# Reviewing a minibinder against a DUF2935 protein

The starting design is a 78-residue minibinder that lays two helices against a largely helical face of a DUF2935 domain-containing protein from Bacillus taeanensis.

Target: MWMEEISKRVSAWEEHAFWLEILENHAHYIHAHLSSSETKWIQTAKQYIEAFSRMRRQLQMVNSSLPFKSKKMISFAQESYPVVFGYYRFEGHLQHLIIQNLVSLNLSPTYLNGTLSENAEYLRILSFAMYGKAPPEL

Starting design: MSERDEREAARIRRRIRMLRRLLARAVARFRAVSAAEPRGGGSPSRRERRKEYLQRLIRDRPREIAFYERELERVLSQ

In silico complex, binder last:
Amino acid sequence: MWMEEISKRVSAWEEHAFWLEILENHAHYIHAHLSSSETKWIQTAKQYIEAFSRMRRQLQMVNSSLPFKSKKMISFAQESYPVVFGYYRFEGHLQHLIIQNLVSLNLSPTYLNGTLSENAEYLRILSFAMYGKAPPEL
Amino acid sequence: MSERDEREAARIRRRIRMLRRLLARAVARFRAVSAAEPRGGGSPSRRERRKEYLQRLIRDRPREIAFYERELERVLSQ
């Protein structure tokens, strides 16, 4: 049996752990680069940091061997989807505001282009996971 | 170098680490798809689209990493 082939099987738990860490870091990066005058957007970024941190703690209480089709993994994905979707829209809105010079956010356009793509990938994964499916690799 | 610059450098280093993890995953998935035996008459176009998607990630992530490596140099050379 080839250990490398086994280690490449898609684990539902590992997918969530990987992507939630990435999204939490995205929110931290935005929070760190918002001008102090953007109090509303700073609060929003902080709320997403806290939401992702809570979701990661919840994931740590789930059996890491559970398959995508298990009730617990489906429920976790269903609960995660609206938070991640809201965050995706938040970053998209910030990008729009940057283009219009309506927010003071010291970030390269390269950052948001990359992170929006990463957020969309997790949303795609969640859209299958909430129905008990691993994402197709297309 | 200021404390602000040190915190910024740490954030950029973390971003680079995350991008390297994303790149490694894309490479591993590309190898797995390339090694998989085709199903009879199944989905050659699906496999091909998936390989193309993974190839785009493998191409784009190193460019993104290079950008942040230059940003890190800028911050460190204050």

On the binder's first helix, Met18 and Leu22 meet a nonpolar target patch around Phe18, Trp19 and Ile22. Binder Arg15, Arg21, Arg25 and Arg29 pair with surrounding glutamates, while Glu8 and Arg11 lie near target Tyr29, Ala32 and His33. The second helix reaches the target around Ser108, Tyr111, Glu121 and Glu137.

Structures and outcomes alike are computed, by comparing predicted interfaces, and nothing is measured. Each variant is judged against the parent sequence, the best design up to that point.

## 1. Position 18

The binder takes aspartate in place of Met18, which rests against target Glu21 and Ile22. The variant is predicted to bind better and becomes the parent sequence. Asp18 still touches Ile22 and hydrogen-bonds to target Asn25, while binder Arg17 gains a salt bridge to Glu21. These polar contacts probably outweigh the repulsion between Asp18 and Glu21.

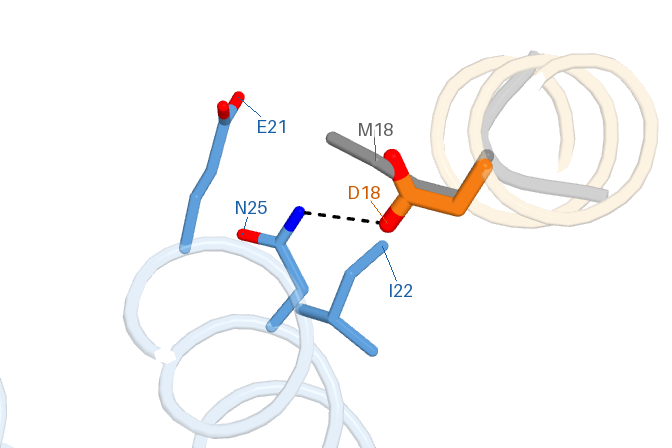
Aspartate in place of Met18 near target Glu21, Ile22 and Asn25, with the old side chain gray, the new one orange and target residues blue. Here and below, any dashes link polar atoms that lie close in one sampled model; the description keeps to bonds found in a majority of the models.

## 2. Position 61

Leucine goes in place of binder Arg61, which only grazes target Glu118. Predicted binding is far worse. Leu61 finds no lasting contact, and the binder adopts a different pose. A positive charge near Glu118 may help orient it, though so faint a contact hardly explains the size of the loss.

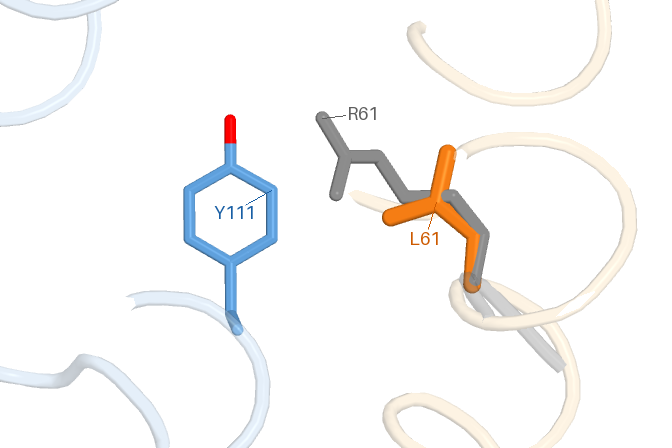
Leucine in place of Arg61 near target Tyr111, with the old binder overlaid on the variant's pose.

## 3. Position 17

This variant has alanine in place of binder Arg17, a salt-bridge partner of target Glu21. It is predicted to bind about as well, and the parent sequence stays. Ala17 makes no steady contact and the pose shifts. The bridge seems dispensable, perhaps because binder Arg21 also pairs with Glu21.

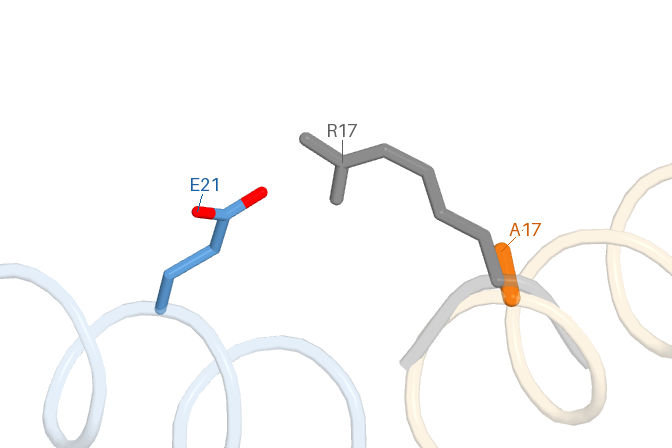
Alanine in place of Arg17, with target Glu21.

## 4. Position 21

Binder Arg21 lies against target Phe18 and pairs with target Glu21. With tyrosine in its place, the design is predicted to bind worse. Tyr21 keeps the Phe18 contact but cannot form the salt bridge. Binder Asp18 also loses its bond to target Asn25, and binder Arg25 leaves Phe18. Arginine probably suits this spot by offering both a greasy stem and a charged tip.

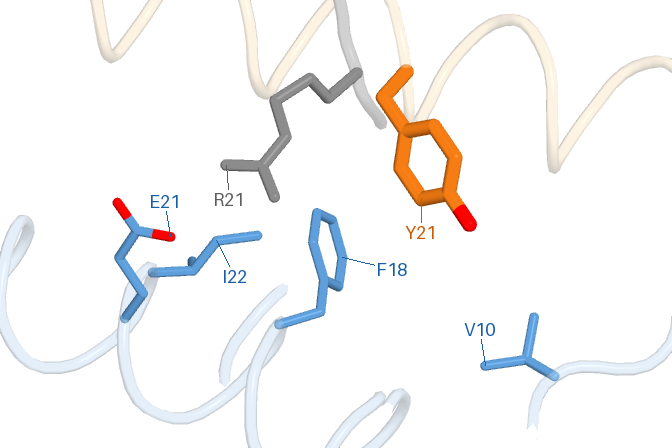
Tyrosine in place of Arg21 among target Val10, Phe18, Glu21 and Ile22.

## 5. Position 15

Next comes lysine in place of binder Arg15, which hydrogen-bonds to target His26 and pairs with Glu118. The variant is predicted to bind far worse, and it cannot be placed reliably on the target. Since the charge is unchanged, arginine's longer reach and broad hydrogen-bonding head are probably what serve both partners.

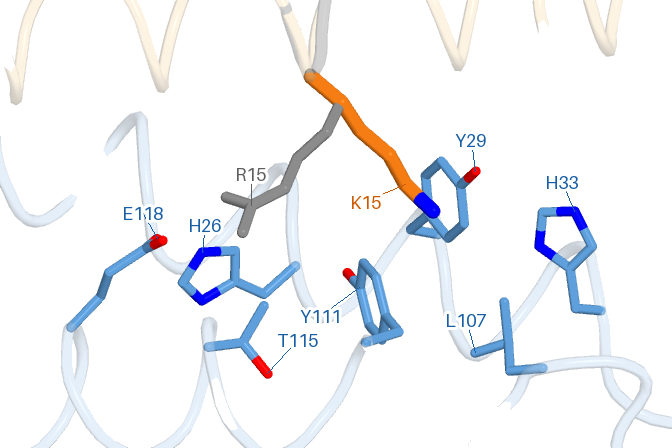
Lysine in place of Arg15, overlaid on the parent's pose, near target His26, Tyr29 and Glu118.

## 6. Positions 8, 14 and 21

The binder receives asparagine in place of Glu8, serine in place of Arg14 and phenylalanine in place of Arg21. The old residues contact target His33, Asn25, and Phe18 with Glu21, respectively. Together the changes are predicted to bind far worse. In a shifted pose, Asn8 and Ser14 only brush the target, and Phe21 meets target Ile6 and Phe18. The Arg21 bridge and Asp18 hydrogen bond disappear, echoing variant 4, but no substitution is isolated.

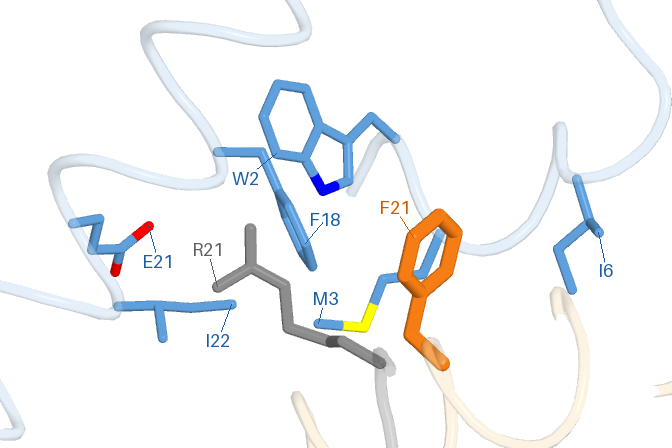
Phenylalanine in place of Arg21 near target Ile6, Phe18 and Glu21.

## 7. Position 25

Glutamine stands in place of binder Arg25, which pairs with target Glu15 and leans on Phe18. The prediction is for far worse binding, with no dependable pose. Shorter and neutral, glutamine cannot make the salt bridge and probably covers less of the ring.

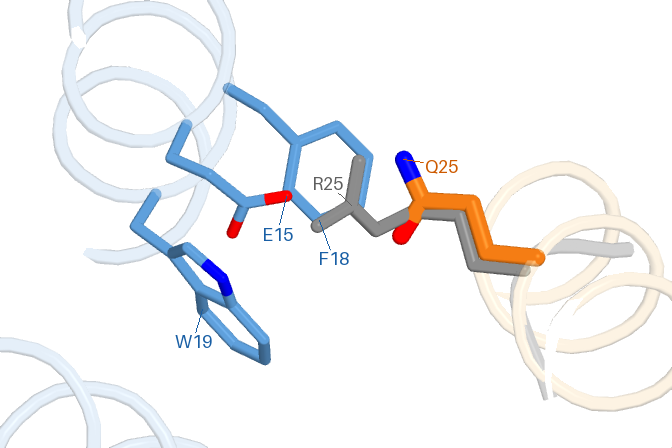
Glutamine in place of Arg25, overlaid on the parent's pose, with target Glu15, Phe18 and Trp19.

## 8. Positions 8, 11 and 21

Here the binder has glycine in place of Glu8, tyrosine in place of Arg11 and phenylalanine in place of Arg21. The originals touch target His33, Tyr29 with Ala32, and Phe18 with Glu21, respectively. This combination is predicted to bind far worse. The pose shifts, with Gly8 skimming target Tyr29, Tyr11 against His28 and Tyr29, and Phe21 against Phe18. Losing Arg21 is again a suspect, and glycine may also loosen the helix.

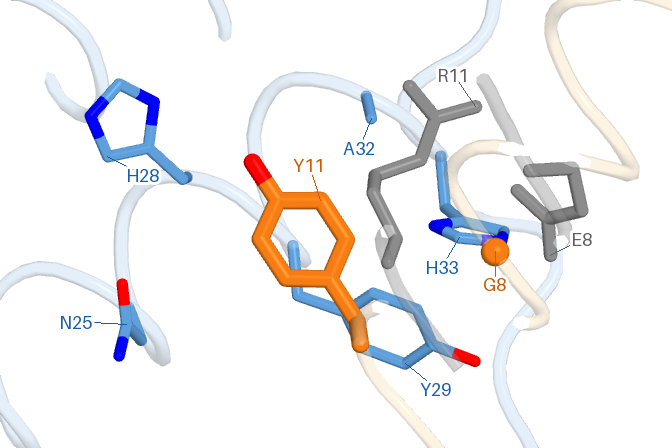
Tyrosine in place of Arg11 and glycine in place of Glu8 near target His28, Tyr29, Ala32 and His33.

## 9. Position 18

Valine is tried in place of binder Asp18, which touches target Ile22, bonds to Asn25 and sits near Glu21. Binding is predicted to be far worse. Val18 keeps only the Ile22 contact. Both methionine and valine trail aspartate, suggesting that the hydrogen bond matters more than relief from charge repulsion.

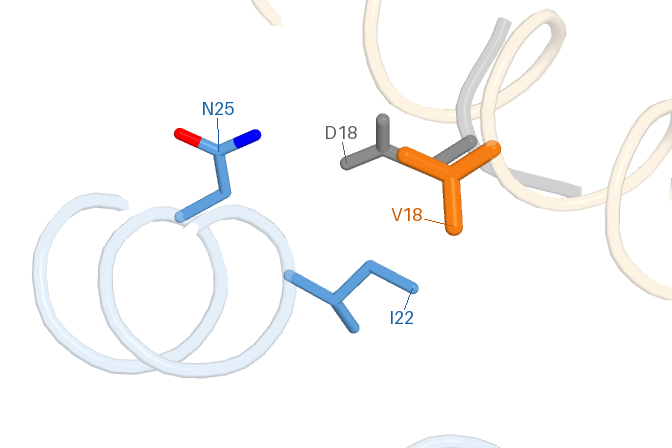
Valine in place of Asp18 beside target Ile22 and Asn25.

## 10. Positions 8, 21 and 25

This binder carries aspartate in place of Glu8, proline in place of Arg21 and tyrosine in place of Arg25. Glu8 bonds to target His33, and the arginines contact target Phe18 while pairing with Glu21 and Glu15. It is predicted to bind far worse, with no trustworthy placement. Changing either arginine alone is already costly, and proline probably disrupts the helix too.

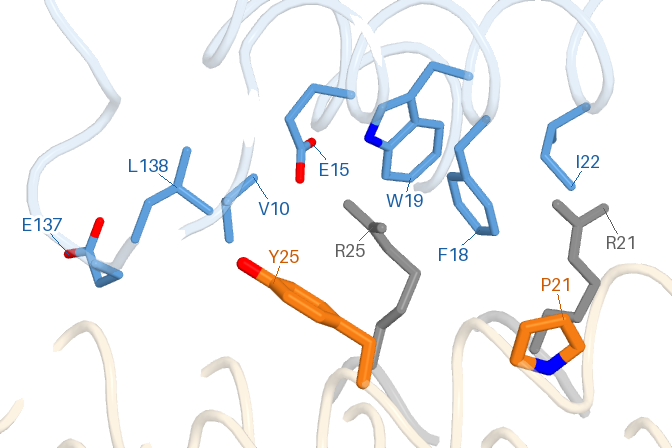
Tyrosine in place of Arg25 and proline in place of Arg21, overlaid on the parent's pose, near target Glu15, Phe18 and Trp19.

## 11. Positions 11, 14 and 50

The binder substitutions are leucine in place of Arg11, glycine in place of Arg14 and glutamate in place of Arg50. Arg11 touches target Tyr29 and Ala32, Arg14 touches Asn25, and Arg50 pairs with Glu121 and Glu137 near target Arg124. Predicted binding is essentially unchanged, so none is carried forward. Leu11 preserves the old contacts, Gly14 has none that last, and Glu50 grazes target Leu138. Binder Arg29 also loses its bridge to target Glu15. These arginine contacts appear secondary.

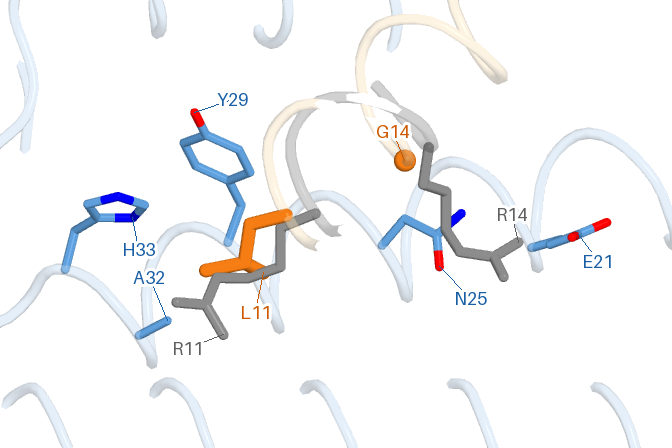
Leucine in place of Arg11 and glycine in place of Arg14 near target Asn25, Tyr29 and Ala32.

## 12. Position 11

Leucine in place of binder Arg11, which lies against target Tyr29 and Ala32, is now the sole change. The variant is predicted to bind much like the parent sequence and is not kept. Leu11 meets target His28 and Tyr29, and binder Arg61 gains a bridge to target Glu118. Position 11 seems to supply surface contact that needs no charge.

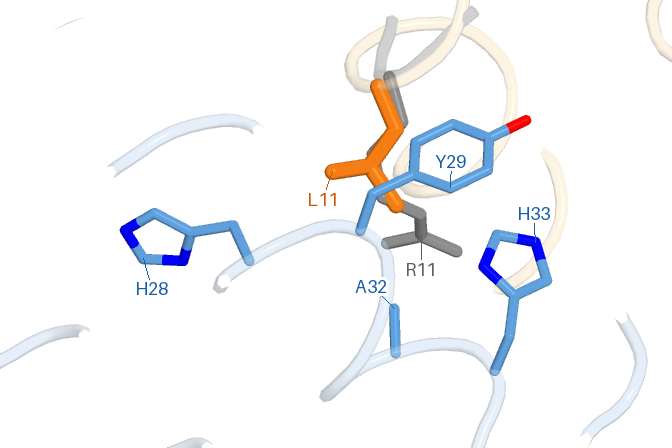
Leucine in place of Arg11, with target His28, Tyr29, Ala32 and His33.

## 13. Positions 8, 14 and 50

The binder gets tryptophan in place of Glu8, serine in place of Arg14 and tyrosine in place of Arg50. The old side chains engage target His33, Asn25, and Glu121 with Glu137, respectively. Predicted binding stays level, and the parent sequence is retained. Trp8 bonds to the backbone of target Ala32 and touches His33 and Asn106. Ser14 bonds to Asn25, and Tyr50 rests on Glu137. The new contacts may simply offset those lost.

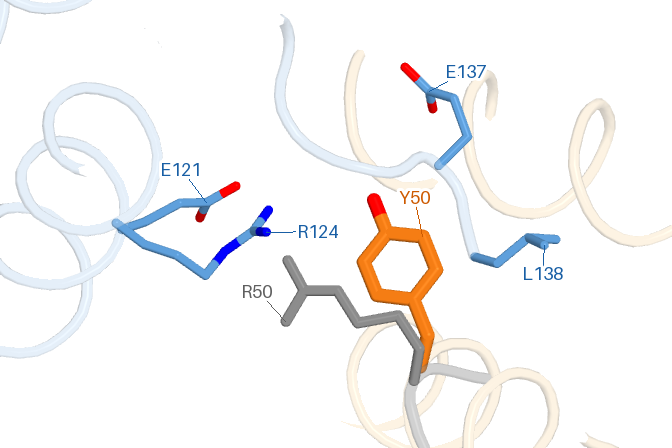
Tyrosine in place of Arg50 near target Glu121, Arg124, Glu137 and Leu138.

## 14. Positions 17, 29 and 64

This variant puts serine in place of binder Arg17, tyrosine in place of Arg29 and aspartate in place of Glu64. Arg17 pairs with target Glu21, Arg29 pairs with Glu15 and touches Leu138, and Glu64 sits near the like-charged Glu118. It is predicted to bind far worse. In a different pose, Ser17 has no steady partner, binder Tyr29 meets target Trp2, Val10 and Phe18, and Asp64 meets target Tyr29. Since alanine is tolerated at 17, the other substitutions are likelier causes.

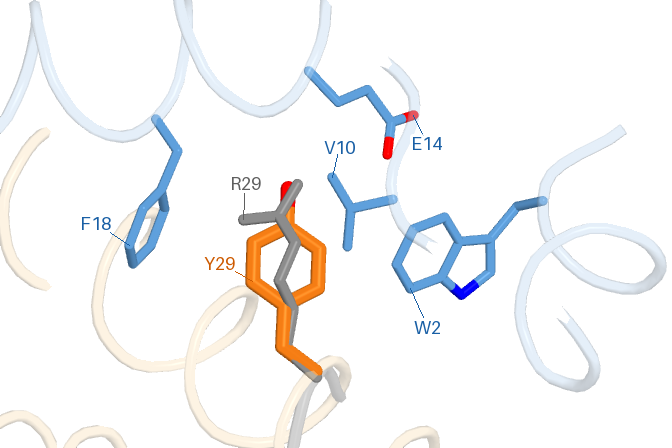
Tyrosine in place of Arg29 near target Trp2, Val10 and Phe18, with the old binder overlaid on the variant's pose.

## 15. Position 22

Isoleucine goes in place of binder Leu22, which nestles against target Phe18, Trp19 and Glu118. No real change in binding is predicted, and leucine stays. The isoleucine keeps those contacts and adds target Ile22, so the patch seems to accept either aliphatic shape.

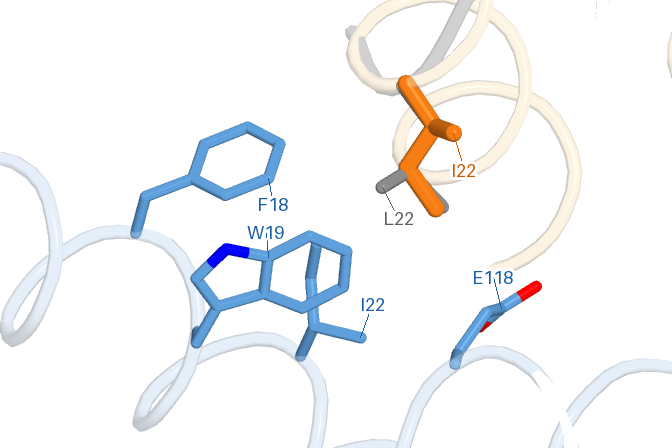
Isoleucine in place of Leu22 among target Phe18, Trp19, Ile22 and Glu118.

## 16. Positions 11, 39 and 61

The binder takes phenylalanine in place of Arg11, serine in place of Arg39 and lysine in place of Arg61. Arg11 touches target Tyr29 and Ala32, Arg39 lies in a loop without steady target contact, and Arg61 grazes target Glu118. The variant is predicted to bind better and becomes the parent sequence. Phe11 spreads across target His28, Tyr29, Ala32 and His33. Lys61 lies against Glu118 and forms a salt bridge, while Ser39 stays free. Broader ring contact and a steadier charge pair could both contribute, but neither is tested alone.

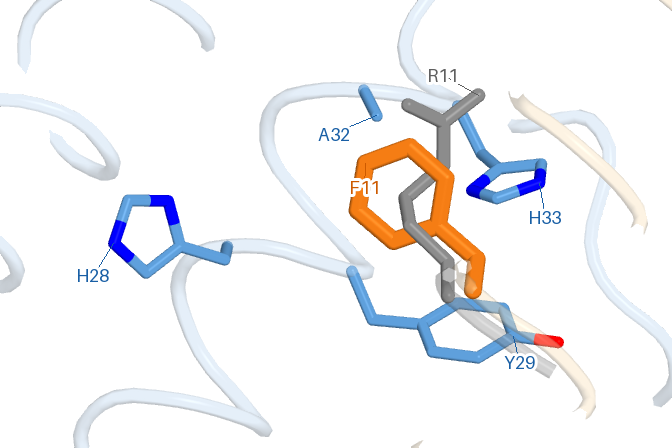
Phenylalanine in place of Arg11, with target His28, Tyr29, Ala32 and His33.

## 17. Positions 22, 29 and 67

Now the binder has arginine in place of Leu22, aspartate in place of Arg29 and tryptophan in place of Phe67. The originals contact target Phe18, Trp19 and Glu118; Glu15 and Leu138; and Ser108 and Thr110, respectively. Far worse binding is predicted, and the pose is uncertain. A charge in the nonpolar patch, an acid facing Glu15 or the bulkier ring could each be responsible.

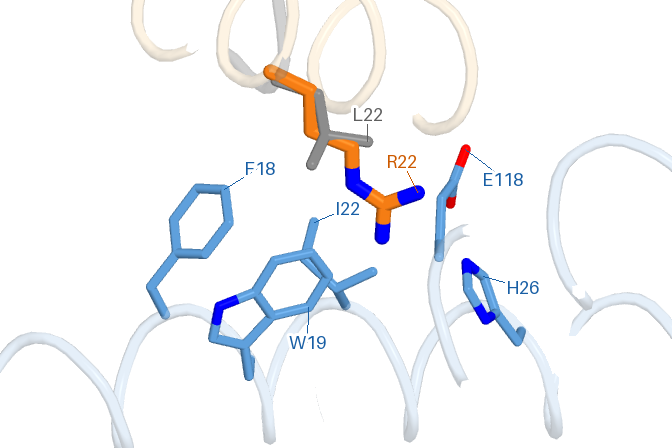
Arginine in place of Leu22, overlaid on the parent's pose, near target Phe18, Trp19 and Glu118.

## 18. Positions 8, 29 and 64

This binder has glutamine in place of both Glu8 and Arg29, and tyrosine in place of Glu64. Glu8 bonds to target His33, Arg29 contacts Glu15 and Leu138, and Glu64 lies near Glu118. The variant is predicted to bind far worse. Gln8 keeps its bond, but Gln29 loses steady contact as the pose shifts. Tyr64 meets target Thr110, and binder Phe67 leaves target Ser108. As in variant 14, the effects of positions 29 and 64 cannot be separated.

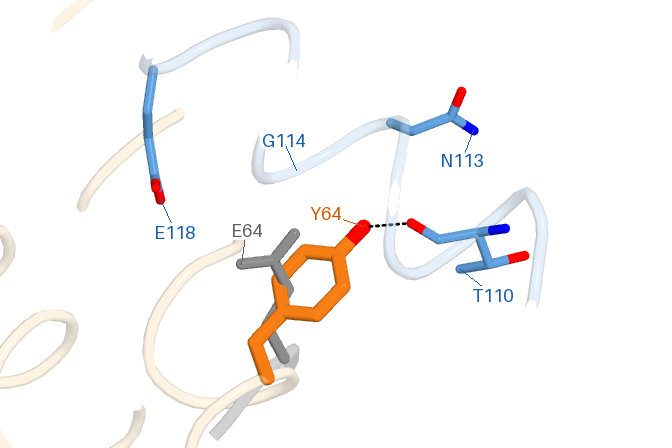
Tyrosine in place of Glu64 near target Thr110, Asn113, Gly114 and Glu118.

## What this target wants

The best design is variant 16, which carries Phe11, Asp18, Ser39 and Lys61. It is predicted to bind better than the starting design, and its interface is modelled with confidence.

Final design: MSERDEREAAFIRRRIRDLRRLLARAVARFRAVSAAEPSGGGSPSRRERRKEYLQRLIRDKPREIAFYERELERVLSQ

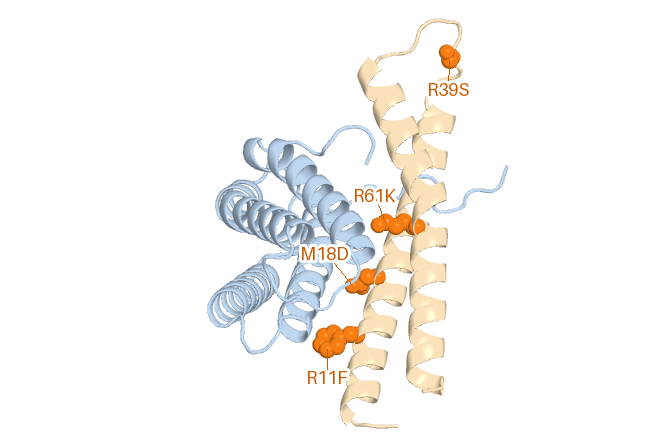
The final complex, with the target pale blue, the binder pale orange and side chains that differ from the start as orange spheres.

The predictions favor a nonpolar center ringed by positive charges. Binder position 22 suits leucine or isoleucine against target Phe18 and Trp19. Arginine is favored at binder positions 15, 21 and 25, facing target Glu118, Glu21 and Glu15, and even lysine falls short at 15. Binder position 18 prefers aspartate, which bonds to target Asn25, over methionine or valine.

The predictions also favor a positive residue at binder position 61, near target Glu118. Phenylalanine at 11, by target Tyr29, belongs to the best combination, though its own share is unknown. Binder positions 8, 14, 17 and 50 tolerate some change without predicted gain.

The changes to avoid are neutral replacements at binder positions 21 and 25, and leucine at 61. Binder Arg29 is probably worth keeping: every variant replacing it is predicted to bind far worse, although each carries other substitutions and variant 11 loses its salt bridge without evident cost.